Engineer: The target is a copper(I)-binding protein from Sulfuricellaceae, possibly just one domain.

Target sequence: MLCTLLFSGSNALAKSDNLTVSKAWVRATVPGQEVSGAFMDLTSKTNARLIKAESPVAEIVEIHSMSMQNGVMNMREIKELDLPAGKTIQLAPGGFHIMLINLSKQLKAGDSIPIKLTIKEAGNTDSVISIDAKVK

Starting minibinder: MTLEERMKEVNERSRKLAKPPPGYPSSKEKAASMFLLFMYAEEVAKAKSEEEQVEILEKGAEKEEKKNQ

Predicted structure:
């Protein structure tokens, strides 16, 4: 008797009326490591901007862009990230991402990290979306 | 030294390599420890243990420090 077990991994998914957050994850750290990154896909029904991210595991949370110029890596904080209506914007290693700075503890694979995102929509209305990101 | 103590030294070496200027905001000074993590991100991602991750960063620090001599 042979039983084949099929496991589908569930990606973290959070939705509001206008925003879908999917595939949220955070990079695991070694002991003593002071920074890590959070990554996810963002899709907004309306033109919006990601203007803030927060998490209790980090004193400072910044939105960053990364680029390569002549083989030199450049990383820069940005104040906000455009979310054009209907487009999926990827926060991924090597691109836009969320930096978690001055971590309060080691982030271990399997942990769940709460992240709060503040989104500014048309008409200057802010909304706050809370997600749980899996540490990998 | 423990792995954590080694990593704390890596953090300090990384901040020196990033060379934030005097008067740089303290939040950016703390973020400067990310310099080596970014420079060696692909190698660190392939590491099979925390020990190997720290070894990669320590070797990276030595390599980058030699460029500044």
């Amino acid at each position: 008797m042979l039983c084949t077990l099929l496991f589908s991994g569930s990606n973290a998914l959070a939705k509001s009326d206008n925003l879908t957050v999917s595939k949220a994850w955070v990079r695991a750290t070694v002991p003593g490591q002071e920074v890590s990154g959070a990554f996810m896909d963002l899709t907004s029904k309306t033109n919006a901007r990601l203007i803030k991210a927060e998490s209790p595991v980090a004193e400072i949370v910044e939105i960053h862009s990364m680029s390569m110029q002549n083989g030199v890596m450049n990383m820069r904080e940005i104040k906000e990230l455009d979310l054009p209506a209907g487009k999926t914007i990827q926060l991924a290693p090597g691109g836009f991402h969320i930096m978690l700075i001055n971590l309060s503890k080691q982030l271990k694979a399997g942990d769940s990290i709460p992240i709060k995102l503040t989104i500014k929509e048309a008409g200057n209305t802010d909304s706050v979306i809370s997600i749980d990101a899996k540490v990998k | 030294m423990t792995l954590e103590e080694r990593m704390k030294e890596v953090n300090e070496r990384s901040r020196k390599l990033a060379k934030p200027p005097p008067g740089y905001p303290s939040s950016k000074e703390k973020a400067a420890s990310m310099f080596l993590l970014f420079m060696y991100a692909e190698e660190v991602a392939k590491a099979k243990s925390e020990e190997e991750q720290v070894e990669i960063l320590e070797k990276g620090a030595e390599k980058e420090e030699k460029k500044n001599q």

Analyst: All structures here, and all verdicts on whether binding strengthens, weakens or holds, are computed rather than measured.

Engineer: What do binder replacements L3F, M7R, L37F and F38A do? L3 grazes target P31, M7 lies along target V30 to Q33, L37 meets target Q33, and F38 rests on target M73, M75 and H97.

Analyst: They are predicted to be very harmful, leaving no reliable pose. Alanine removes a ring from a methionine-rich patch, and arginine brings charge to a largely nonpolar contact. Either could matter.

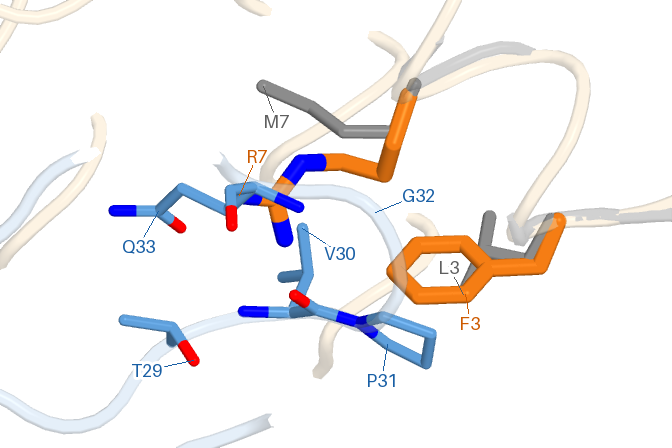
M7R and L3F overlaid on the earlier pose near target T29 to Q33, with old side chains gray, new ones orange and target residues blue. Throughout, dashed lines are the polar contacts of just the one model drawn; only those that persist from model to model count as bonds in the text.

Engineer: What about M7F with E50P? Binder E50 touches target V30 and hydrogen-bonds to target Q106.

Analyst: This pair is also predicted to be very harmful, and no convincing complex forms. Proline cannot make that hydrogen bond and may distort the binder's third helix.

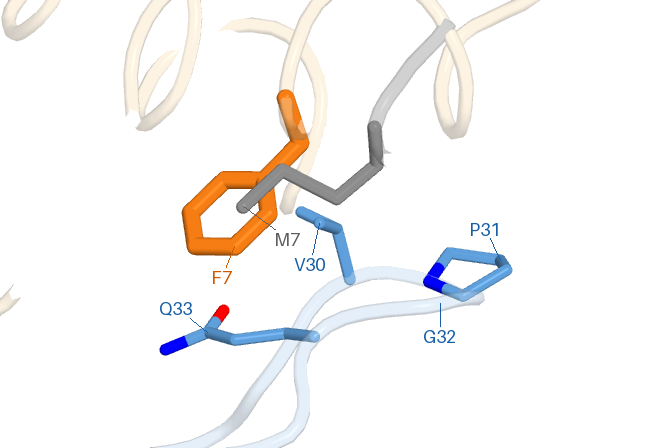
M7F beside target V30, P31, G32 and Q33.

Engineer: Take L3R, K30E, M34F and E50S. Binder K30 touches target N102, and binder M34 sits against target V35 and M99.

Analyst: The design is predicted to be severely harmful. Its placement is uncertain, so crowding at 34 and too short a reach at 50 are only possibilities.

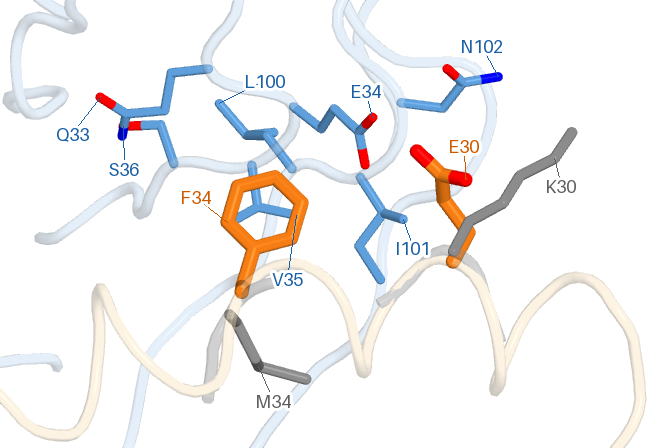
M34F and K30E overlaid on the earlier pose near target V35, I101 and N102.

Engineer: And A32D with M34G, where the binder's loop enters its second helix? A32 has no lasting target contact.

Analyst: That is predicted to be helpful, and it becomes the current lead. D32 still has no steady partner, G34 only brushes target V35 and M99, and binder S27 leaves target I60. These contacts don't explain the gain, though less bulk may ease the fit.

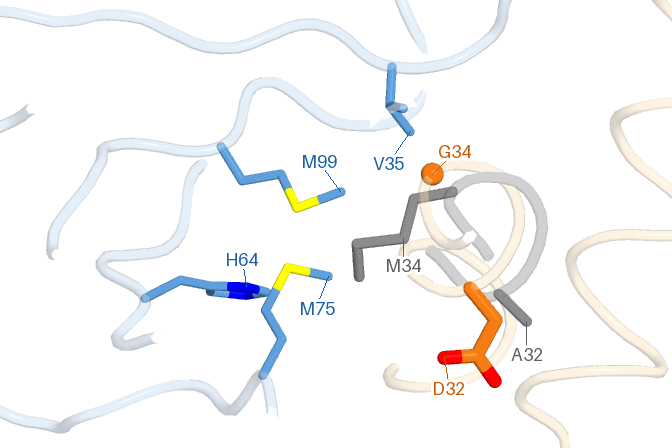
M34G and A32D with target V35, H64, M75 and M99.

Engineer: On that lead, how do Q53M and V54I fare? Both original residues touch target V30 from the third helix.

Analyst: They are predicted to be harmful. Both keep that contact, and binder F38 adds target G37, so the cause is unclear.

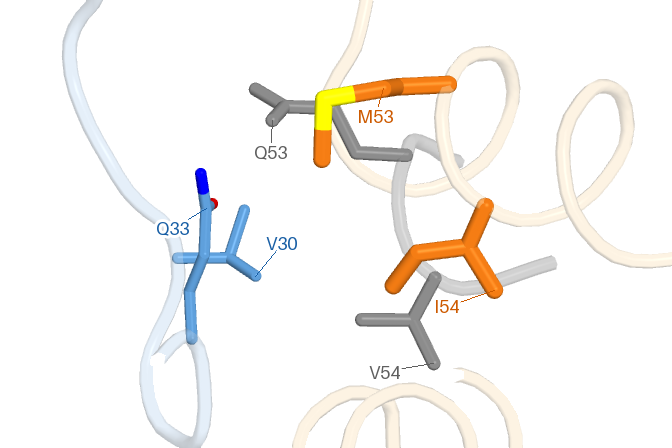
Q53M and V54I beside target V30 and Q33.

Engineer: Consider R15Q, S33E, F38M and A41N. Binder R15 forms a salt bridge with target E34, binder S33 hydrogen-bonds to it, and binder A41 skims target R27.

Analyst: Together they are predicted to be very harmful, with no dependable pose. Removing a positive partner of target E34 while adding a negative neighbor probably hurts, as might losing the ring at 38.

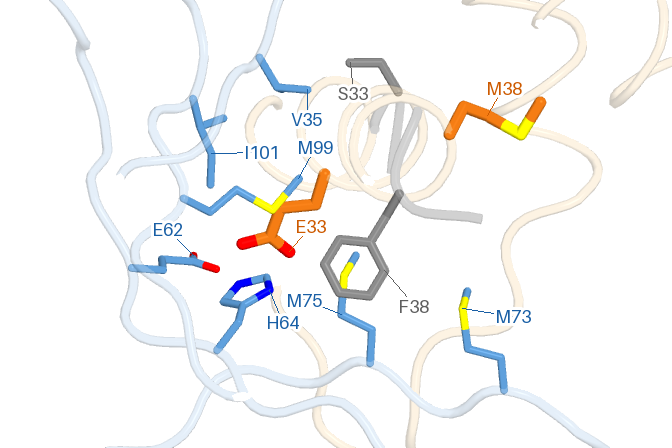
F38M and S33E overlaid on the earlier pose near target V35, M73, M75 and M99.

Engineer: What of M39I, E50V, Q53I and V54W? Binder M39 touches target M73, and the others gather around target V30.

Analyst: This set is predicted to be strongly harmful. The binder has no clear placement. Valine forfeits the bond to target Q106, and tryptophan may crowd target V30.

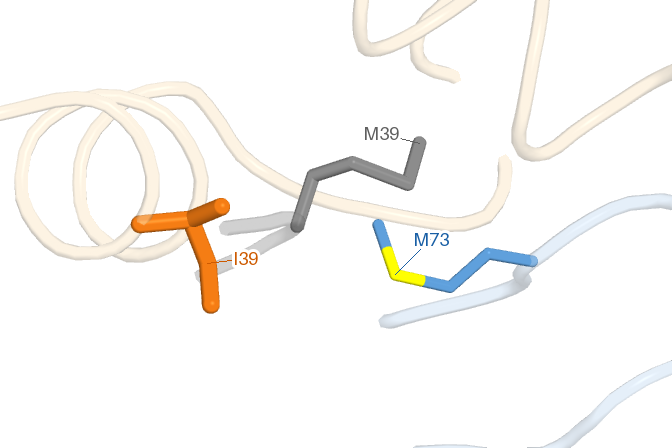
M39I overlaid on the earlier pose beside target M73.

Engineer: Suppose only L3F and L37Y, at the leucines meeting target P31 and Q33?

Analyst: The pair is predicted to be very harmful. F3 rests on target P31 and Y37 on target V30 and Q33, but the pose moves, and binder E4 and M7 lose contacts along that loop. The rings may displace the first helix.

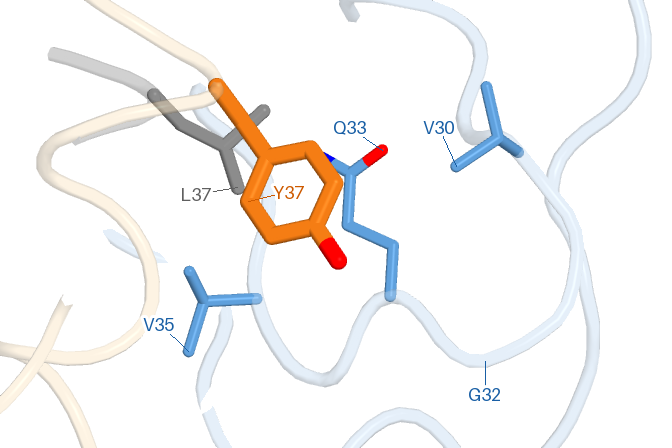
L37Y with target V30, G32, Q33 and V35.

Engineer: How about M7F with A31V? Binder A31, in the loop, touches target I101.

Analyst: It is predicted to be a very harmful combination. V31 adds target H64 and M99, but F7 leaves target G32 and Q33, and binder N11 and R15 lose target E34. The added packing apparently cannot make up for those polar bonds.

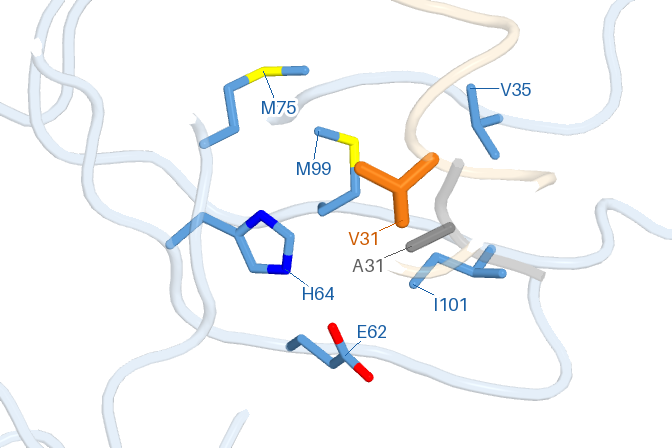
A31V near target H64, M99 and I101.

Engineer: And E4Q with A45R? Binder E4 lies against target P31, while binder A45 hardly reaches target R27.

Analyst: These are predicted to be harmless, with about equal binding, so the current lead stays. Both contacts persist, suggesting position 4 doesn't need its charge.

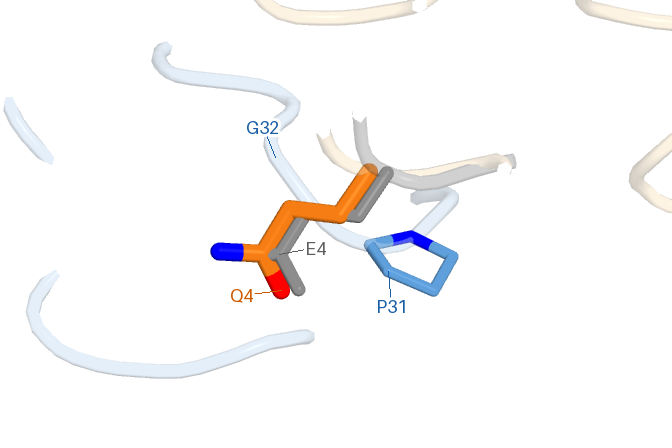
E4Q beside target P31 and G32.

Engineer: What happens with K30N, A31F, S33N and E50D? Binder K30 now grazes target V35, I60 and I101; the others meet target I101, E34 and Q106, respectively.

Analyst: They are predicted to be severely harmful, and no trustworthy pose emerges. Changing side-chain length at 33 and 50 may break hydrogen bonds despite similar chemistry.

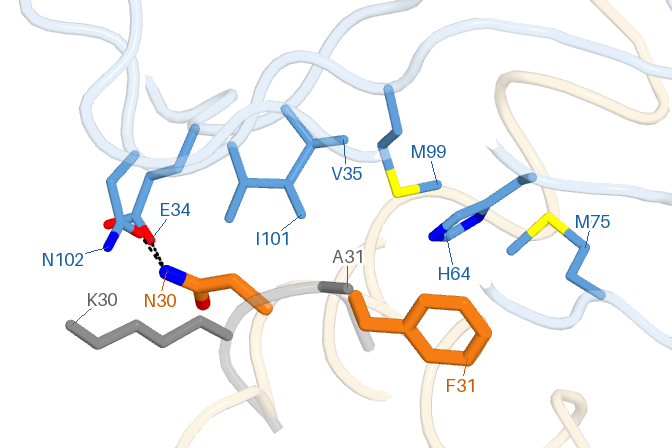
K30N and A31F near target V35, M99, I101 and N102.

Engineer: What if two of those positions turn aromatic, with K30F and E50F?

Analyst: That too is predicted to be very harmful, without a settled pose. Phenylalanine cannot supply glutamate's hydrogen bond to target Q106, which may contribute.

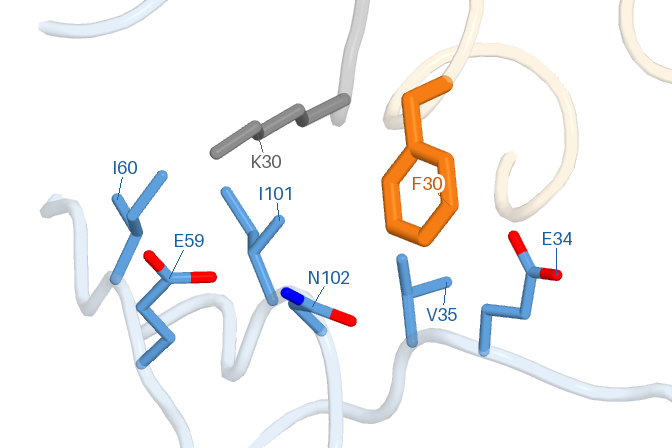
K30F near target V35, I60, I101 and N102.

Engineer: And A31V with E50W, at the contacts with target I101, V30 and Q106?

Analyst: The design is predicted to be strongly harmful. V31 keeps target I101, and W50 covers target V30, P31 and Q106 without the hydrogen bond. Bulk seems a poor substitute, although neither replacement appears alone.

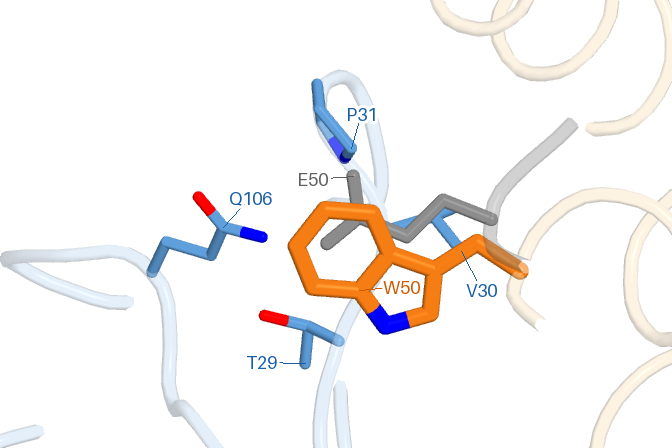
E50W beside target V30, P31 and Q106.

Engineer: Next come A41E and Q53Y. The alanine just brushes target R27, and the glutamine touches target V30.

Analyst: The pair is predicted to be helpful and becomes the current lead. E41 forms a salt bridge with target R27 and touches target P93. Y53 lies against target A28, V30 and Q33, hydrogen-bonding to Q33 and the A28 backbone. Both combine packing with polar pairing, so either may drive the gain.

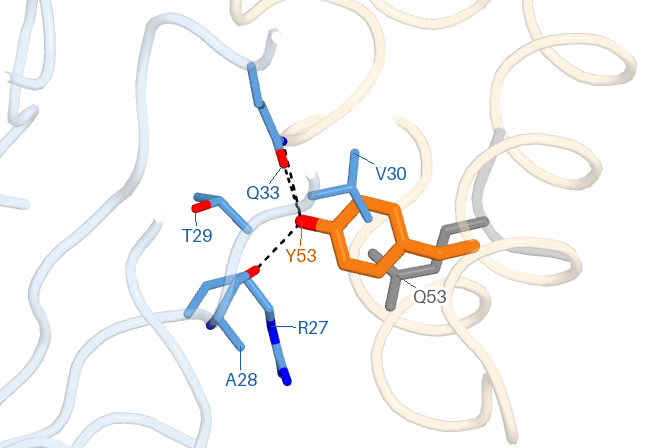
Q53Y with target R27, A28, V30 and Q33.

Engineer: From there, what about K8E and E41L? Binder K8 touches target G32, and E41 holds the new salt bridge.

Analyst: They are predicted to be harmless, changing little, and aren't kept. E8 only grazes target G32. L41 meets target R27, F39 and P93, with a backbone hydrogen bond to R27, which may offset the lost salt bridge.

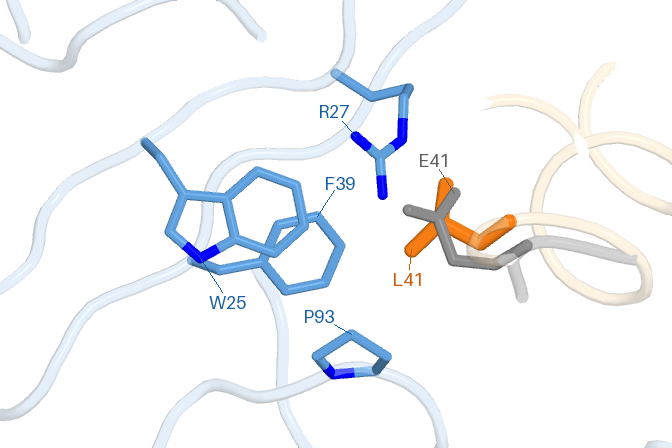
E41L among target W25, R27, F39 and P93.

Engineer: Consider G34W with Y53F. The glycine skims target V35, and the tyrosine bonds to target A28 and Q33.

Analyst: This is predicted to be harmful. W34 reaches target V35, M75 and M99, while binder F38 loses target G37 and F39. Lacking the hydroxyl, F53 keeps target V30 and Q33 but drops its hydrogen bonds. That loss or crowding at 34 could be responsible.

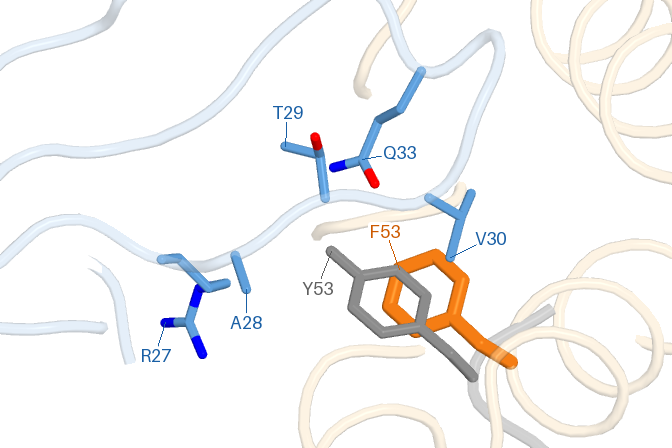
Y53F with target A28, V30 and Q33.

Engineer: How do A31R and F35H fare? The alanine touches target I101, the phenylalanine target M73.

Analyst: They are predicted to be harmless but roughly neutral, so the current lead stands. R31 forms a salt bridge with target E62 and meets target H64, M99 and I101, while H35 keeps target M73. Position 31 can apparently hold a long side chain, though extra contacts need not bring a gain.

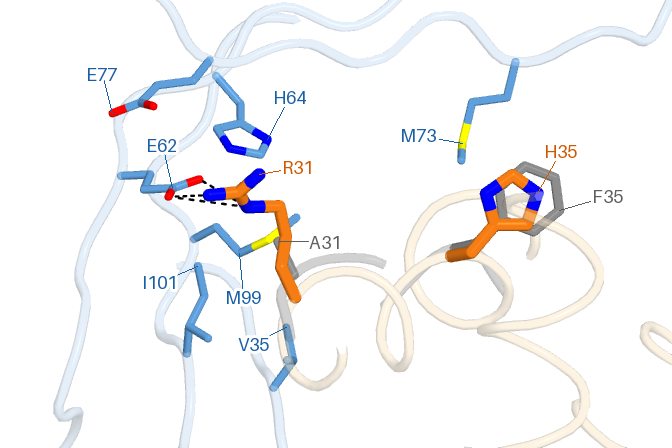
A31R and F35H near target E62, H64, M73 and I101.

Engineer: What about P20K, P21A, K28R and A45G? A45 grazes target R27; the others have no stable target contact.

Analyst: The set is predicted to be helpful and becomes the current lead. The replaced residues gain no contacts, but binder G23 makes a backbone-to-backbone hydrogen bond with target M75, and binder Y24 settles on target M73 and M75. Some packing on target F39, I101 and N102 disappears. Removing the prolines may free the loop to reach the M75 strand.

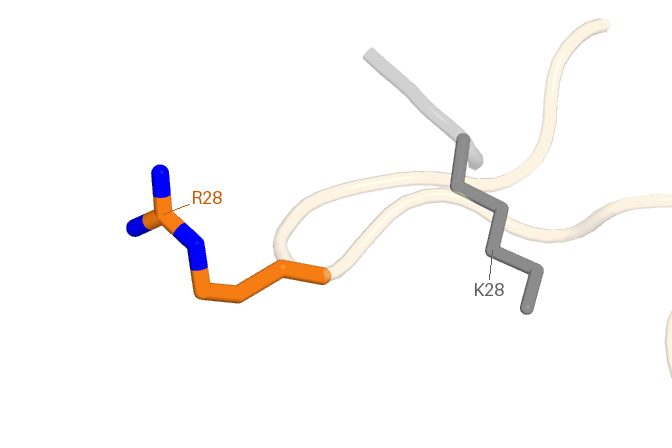
K28R with the old binder overlaid on the new pose and no target residue close enough to draw.

Engineer: And Y24F with G45Y, changing that loop tyrosine and the glycine near target R27?

Analyst: These are predicted to be very harmful, leaving no credible pose. The hydroxyl at 24 may matter, or a rigid ring at 45 may clash where flexible arginine fits.

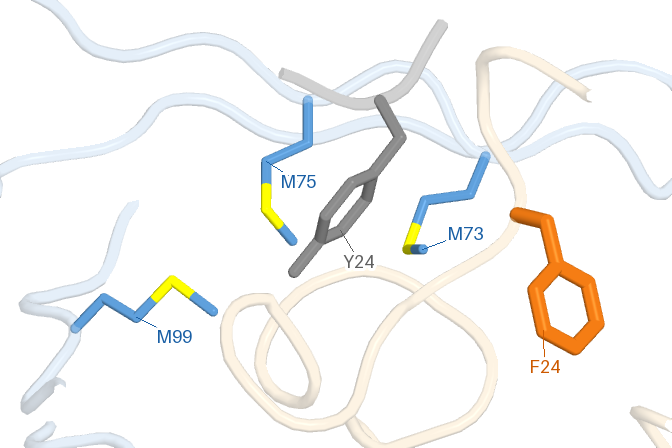
Y24F overlaid on the earlier pose near target M73, M75 and M99.

Engineer: Which design is best overall?

Analyst: The one carrying P20K, P21A, K28R, A32D, M34G, A41E, A45G and Q53Y, predicted to bind far better than the start.

Final sequence: MTLEERMKEVNERSRKLAKKAPGYPSSREKADSGFLLFMYEEEVGKAKSEEEYVEILEKGAEKEEKKNQ

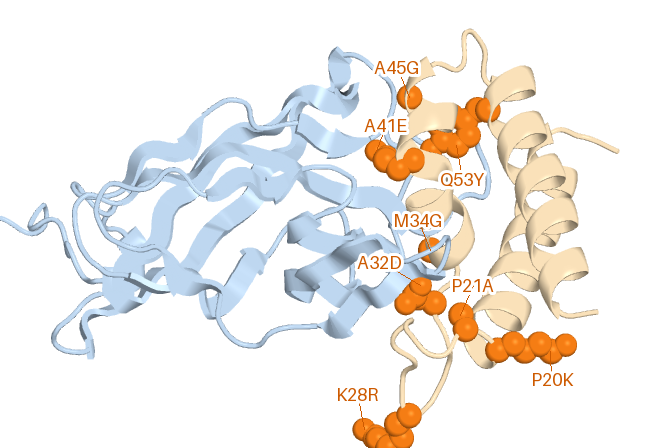
The final complex, with the target pale blue, the binder pale orange and side chains differing from the start as orange spheres.

Engineer: What does this target want from a binder?

Analyst: Replacements always come in groups, so individual roles are inferred. Along the target's A28 to E34 loop, the predictions favor flexible, nonpolar binder M7, a ring with a hydroxyl at 53, and polar binder N11, R15 and S33 around target E34. They favor keeping binder E50 for target Q106, with glutamate or leucine at 41 facing target R27.

On the target's M73 and M75 patch, they favor aromatic binder Y24 and F38, supported by binder M39 and the backbone bond from binder G23. They lean toward glycine at 34 and no prolines at 20 and 21. They disfavor designs that replace binder E50 or F38, strip target E34 of its partners, or put rings at binder positions 3, 7, 34, 37 or 45.